# Designing a nanobody against an MqsR family toxin

The target is a type II toxin-antitoxin system MqsR family toxin from Chlorobaculum parvum.

Target sequence: MEKRKPHYQLEKVQGIVADRNSRPFTMTALRGGLALGLTEPVMREVVLALRRVDFYKSMTTHRDHQLWQDVYHGMTPDGVPVYIKITGFDDDRPPVIQFKAK

Starting nanobody, numbered sequentially along the chain: QVQLQESGGGLVQTGGSLRLSCKASGRTFDIILVAWSRQAPGKQREFVASILLRSGAAYYSGSVKGRFTVSRDNAKETVYLQMNDLKPEDSAVYYCAAAESLGGKPGDERFDYWGRGTQVTVSS

All structures and outcomes here are computed predictions, untested by experiment.

## Design 1

Would S50V, in the binder's CDR2, be predicted to tighten or loosen the grip on the target?

Result: Loosen it. Valine replaces a small hydroxyl-bearing side chain with a branched, nonpolar one. Neither version has a reliable modelled position on the target, so contacts cannot explain the loss. The starting nanobody remains the parent sequence.

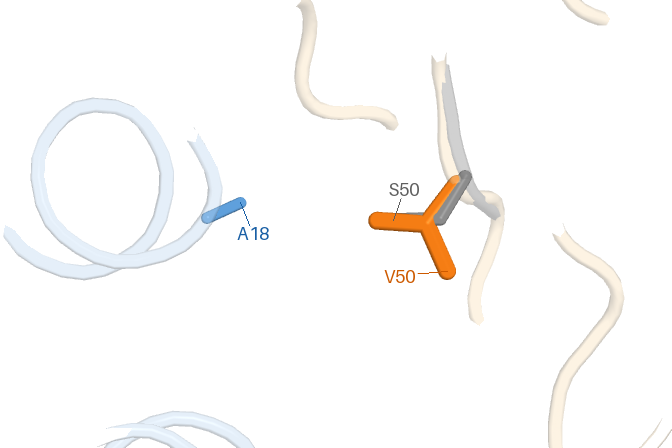
S50V near target A18, with the old binder overlaid on the new pose, the old side chain gray, the new one orange and target residues blue. Dashes in these pictures mark polar contacts in a single prediction; the text follows the consensus of the predictions, so the two can differ.

## Design 2

How is the predicted binding consequence of S50R best summarised?

Result: Reduced binding. Arginine brings length and positive charge to the same CDR2 position. The placement stays uncertain, and S50 is kept.

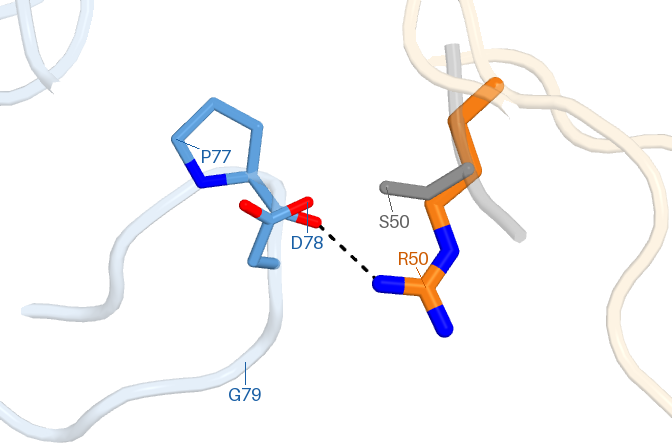
S50R with target P77, D78 and G79.

## Design 3

What is the expected binding outcome of S101Y with L102I, both in CDR3?

Result: Probably diminished binding. One change adds an aromatic ring, and the other moves a branch nearer the backbone. Their effects cannot be separated, no dependable pose emerges, and both are dropped.

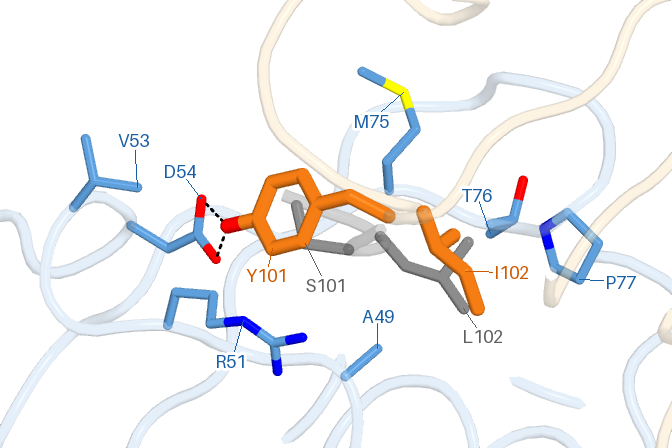
S101Y and L102I with target A49, R51, D54, M75 and P77.

## Design 4

Would S101M tighten or loosen the modelled grip?

Result: Loosen it. Methionine offers CDR3 a flexible, nonpolar chain, but the binder still has no clear docking position from which to read a cause. S101 stays.

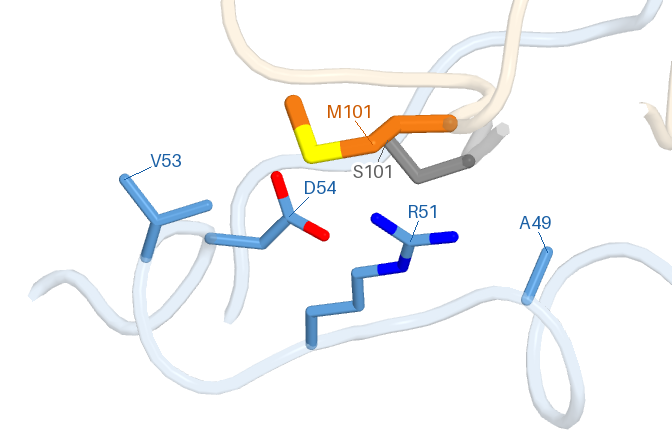
S101M with target A49, R51, V53 and D54.

## Design 5

What does the pair L102K and R110A mean for predicted binding?

Result: Reduced binding. CDR3 gains a positive charge at one position and loses one at another. With the pose unresolved, neither change can be singled out, and neither is kept.

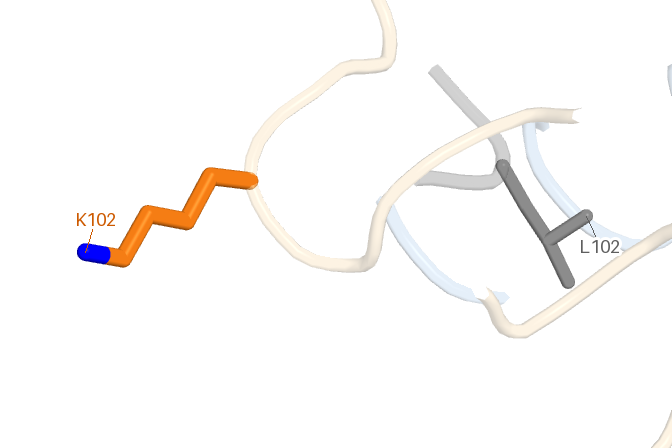
L102K, with the old binder overlaid on the new pose and no target residue close enough to draw.

## Design 6

What binding outcome is expected from E100A with G104T?

Result: Probably diminished binding. These CDR3 changes remove a negative charge and restrict a flexible glycine position. There are no trustworthy contacts to interpret, and the parent sequence stands.

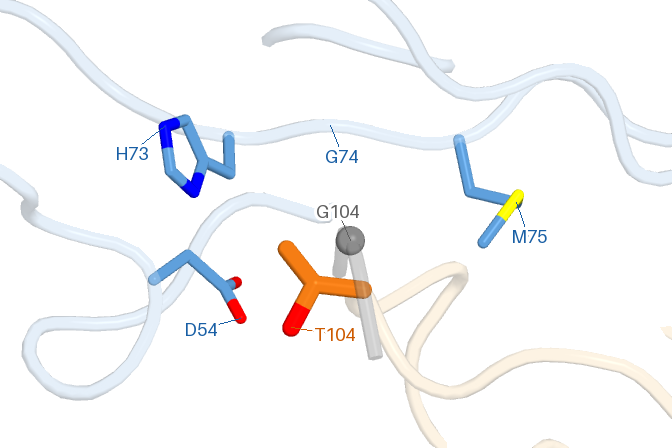
G104T with target D54, H73, G74 and M75.

## Design 7

Would S55A, in CDR2, be expected to tighten or loosen the grip?

Result: Loosen it. Alanine removes the hydroxyl and offers little surface in return. The binder's placement remains doubtful, and the change is discarded.

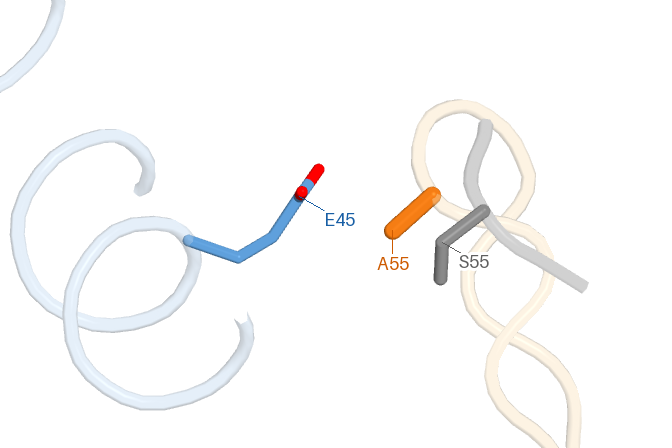
S55A with target E45.

## Design 8

In brief, how does S55D affect predicted binding?

Result: It reduces binding. Aspartate puts a short, negatively charged side chain in CDR2, again without yielding a convincing pose. The parent sequence is unchanged.

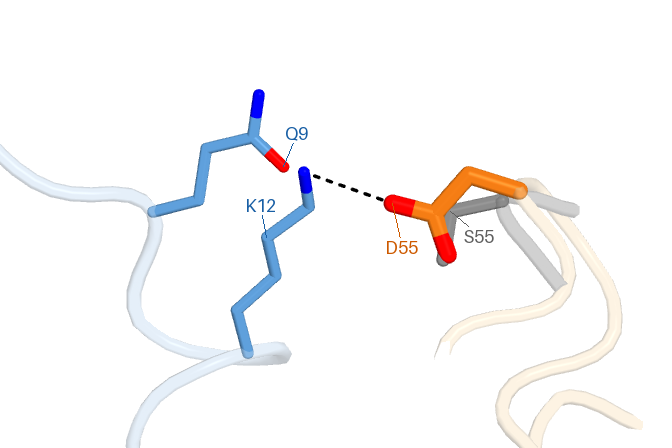
S55D with target Q9 and K12, the old binder overlaid on the new pose.

## Design 9

What is the expected binding outcome of S55L?

Result: Probably improved binding. The binder now takes a well-defined position, with L55 resting against P41 and V42 on a target helix. Leucine plausibly covers this nonpolar patch in a way that the smaller serine, alanine and aspartate cannot. This design becomes the parent sequence.

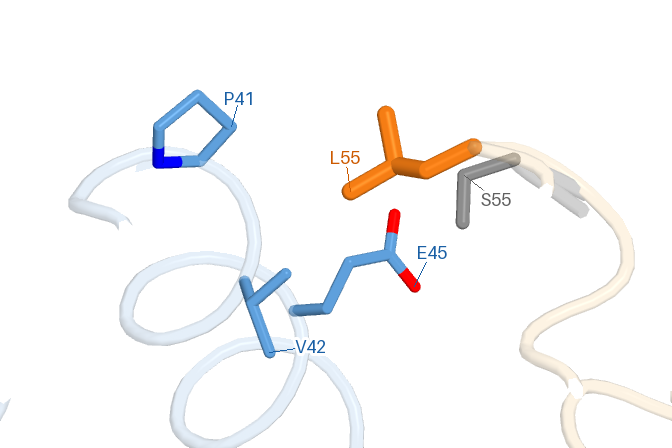
S55L with target P41, V42 and E45.

## Design 10

Would L55E tighten or loosen the predicted grip?

Result: Loosen it greatly. The leucine's contact with target P41 and V42 goes, and so does the defined pose. A carboxylate is costly to bury against nonpolar residues, and nearby target E45 may repel it. L55 is retained.

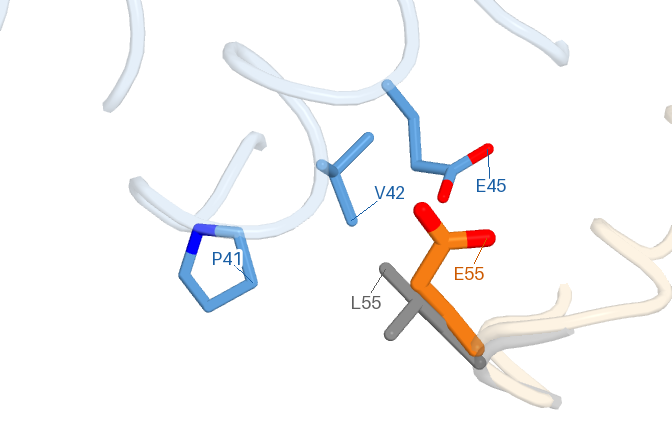
L55E overlaid on the parent's pose, with target P41, V42 and E45.

## Design 11

How can the modelled effect of Y59S, in CDR2, be summarised?

Result: Reduced binding. The binder's Y59 lies against target loop residues L38, P77 and D78, whereas the serine variant has no reliable placement. The broad ring probably spans these loops, which serine is too short to do. Y59 stays.

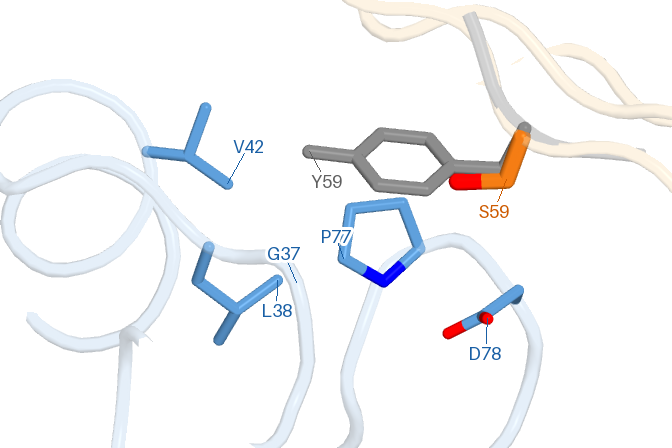
Y59S overlaid on the parent's pose, with target L38, P77 and D78.

## Design 12

What binding outcome is expected from G104W with R110I, both in CDR3?

Result: Probably improved binding. W104 keeps the glycine's backbone hydrogen bond to target H73 and adds packing against the strand residues H73, G74, M75 and P81. I110 still touches target M75 but gives up the arginine's hydrogen bond to the T76 backbone.

Around target R51, the binder's S101 gains a hydrogen bond, E100 loses one involving the backbone, and K105 brings a like charge close. The tryptophan's added surface is a plausible source of the gain, but neither change is tested alone. Both enter the parent sequence.

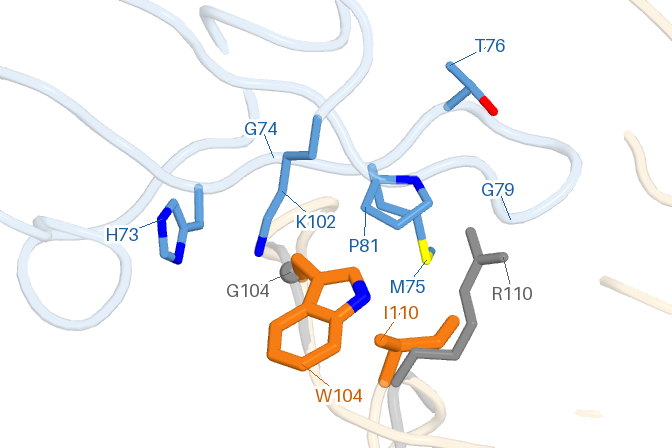
G104W and R110I with target H73, G74, M75, T76 and P81.

## Design 13

Would S50F be predicted to tighten or loosen the grip?

Result: Loosen it sharply. In the parent sequence, S50 hydrogen-bonds to the backbone of target P77. Phenylalanine has no hydroxyl, and the pose becomes uncertain. Together with the valine and arginine results, this suggests that the position suits a small, polar side chain. S50 remains.

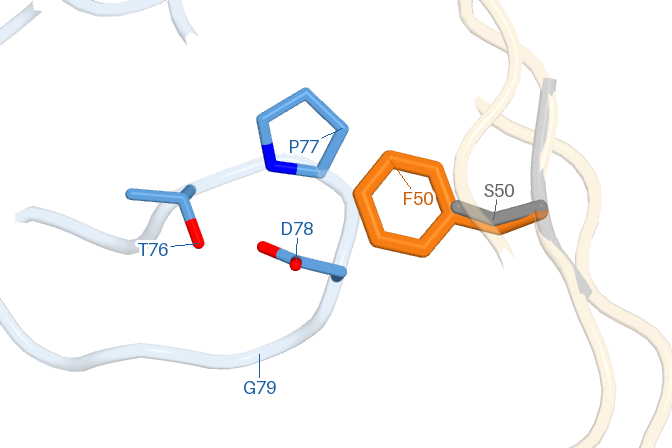
S50F overlaid on the parent's pose, with target T76, P77, D78 and G79.

## Design 14

What, in short, does L55R do to predicted binding?

Result: It greatly reduces binding. L55 now packs against target P41, V42 and E45. Arginine could in principle pair with E45, yet no stable placement is found. Since both charges fare badly here, nonpolar cover seems to matter more than a possible salt bridge. L55 is kept.

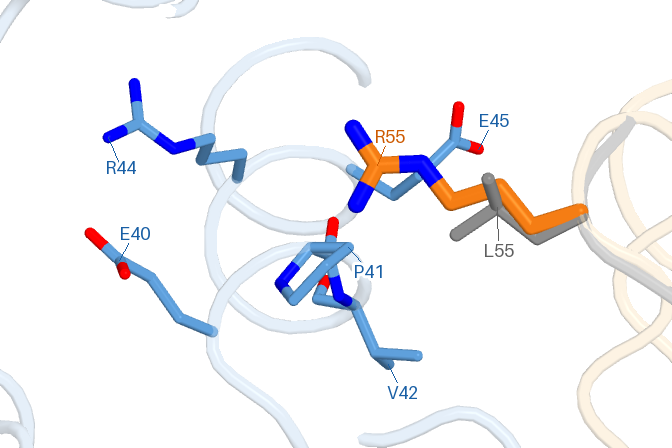
L55R overlaid on the parent's pose, with target P41, V42, R44 and E45.

## Design 15

What is the expected binding outcome of L102F?

Result: Probably much diminished binding. The binder's L102 packs on target helix residues V46 and A49, and its backbone hydrogen-bonds to those of A49 and M75. Phenylalanine keeps the packing and reaches target P77, but loses the bond to A49.

The binder's I32 also leaves A49, while W104 trades its backbone bond to target H73 for a bond to the G74 backbone and contact with target K102. The ring may push CDR3 out of its close fit, at a cost the new contacts do not repay. L102 stays.

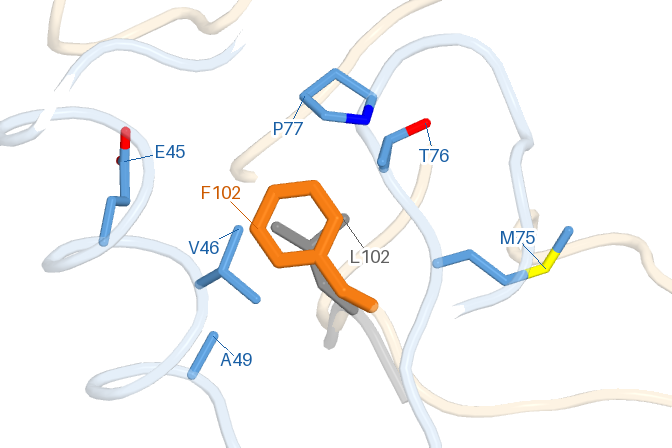
L102F with target V46, A49, M75 and P77.

## Design 16

Would I32V, in CDR1, tighten or loosen the modelled grip?

Result: Tighten it. Valine is one carbon smaller and still touches target A49. The binder's L102 gains packing on target M75, K105 no longer sits close to the like-charged target R51, and S101 loses its hydrogen bond to R51. The smaller residue may let CDR3 settle better, though the contacts do not establish this. V32 joins the parent sequence.

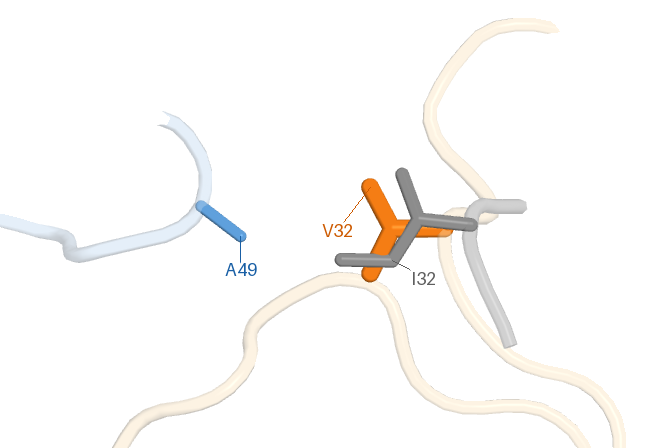
I32V with target A49.

## Design 17

How is the predicted effect of S101I best summed up?

Result: Greatly reduced binding. S101 rests against target R51, and with isoleucine the binder loses its defined pose. Methionine also fares worse here, as does tyrosine alongside another change, so space may be limited. S101 is retained.

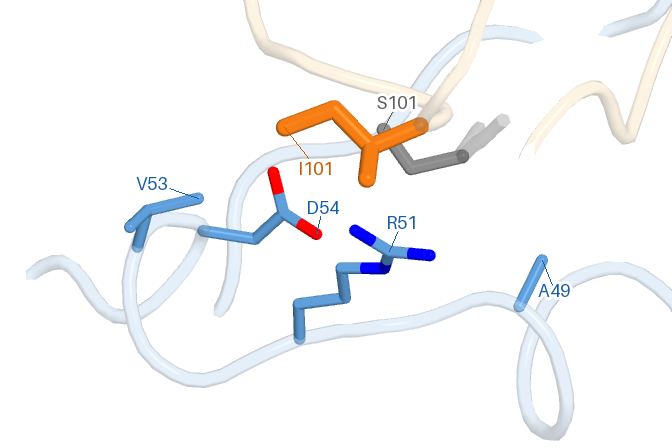
S101I with target A49, R51, V53 and D54.

## Design 18

What binding outcome is expected from L33I in CDR1 with L102W in CDR3?

Result: Probably much diminished binding. In the parent sequence, L33 contacts target P77, while L102 packs on V46, A49 and M75 and forms backbone bonds to A49 and M75. The variant cannot be placed reliably. Crowding by tryptophan would agree with the phenylalanine result, but L33I may also contribute. Both changes are dropped.

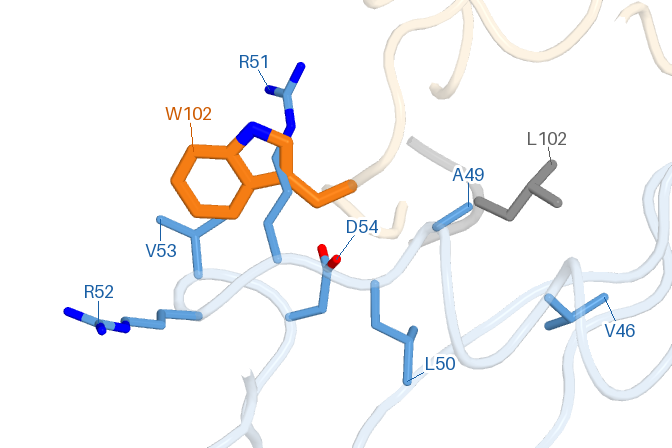
L102W overlaid on the parent's pose, with target V46, A49, L50 and R51.

## What the predictions favor

Design 16 is the best overall. It carries I32V, S55L, G104W and R110I, has a confidently modelled interface, and is predicted to bind far better than the starting nanobody.

Final sequence: QVQLQESGGGLVQTGGSLRLSCKASGRTFDIVLVAWSRQAPGKQREFVASILLRLGAAYYSGSVKGRFTVSRDNAKETVYLQMNDLKPEDSAVYYCAAAESLGWKPGDEIFDYWGRGTQVTVSS

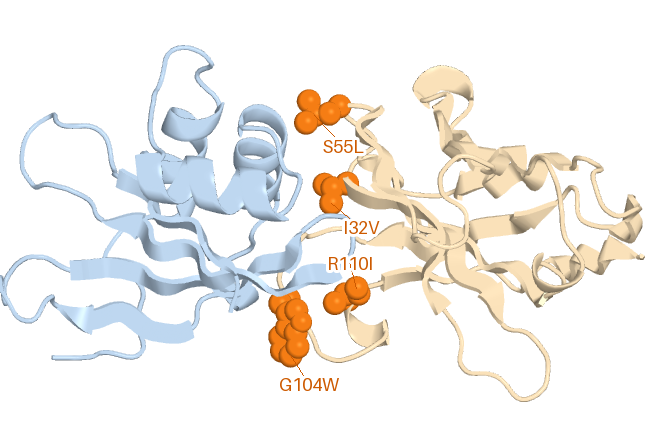
The final complex, with the target pale blue, the binder pale orange and side chains that differ from the start shown as orange spheres.

Along the target helix, the predictions favor aliphatic side chains of fitting size: binder L55 on P41 and V42, L102 on V46 and A49, and V32 on A49. Binder L102 also ties CDR3 to the target backbone. On the target strands, they favor the combination of a broad W104 over H73, G74, M75 and P81 with a nonpolar I110 on M75.

At the target loops, they favor the binder's aromatic Y59 across L38, P77 and D78, and small serines at 50 and 101, beside P77 and R51 respectively. Binder L33, F47 and L52 add packing, and salt bridges join binder R54 to target E45 and binder E100 to target R51, though none of these residues is tested alone.

The predictions argue against charged or small residues at binder position 55, larger ones at 50 or 101, serine in place of the ring at 59, and aromatic bulk at 102.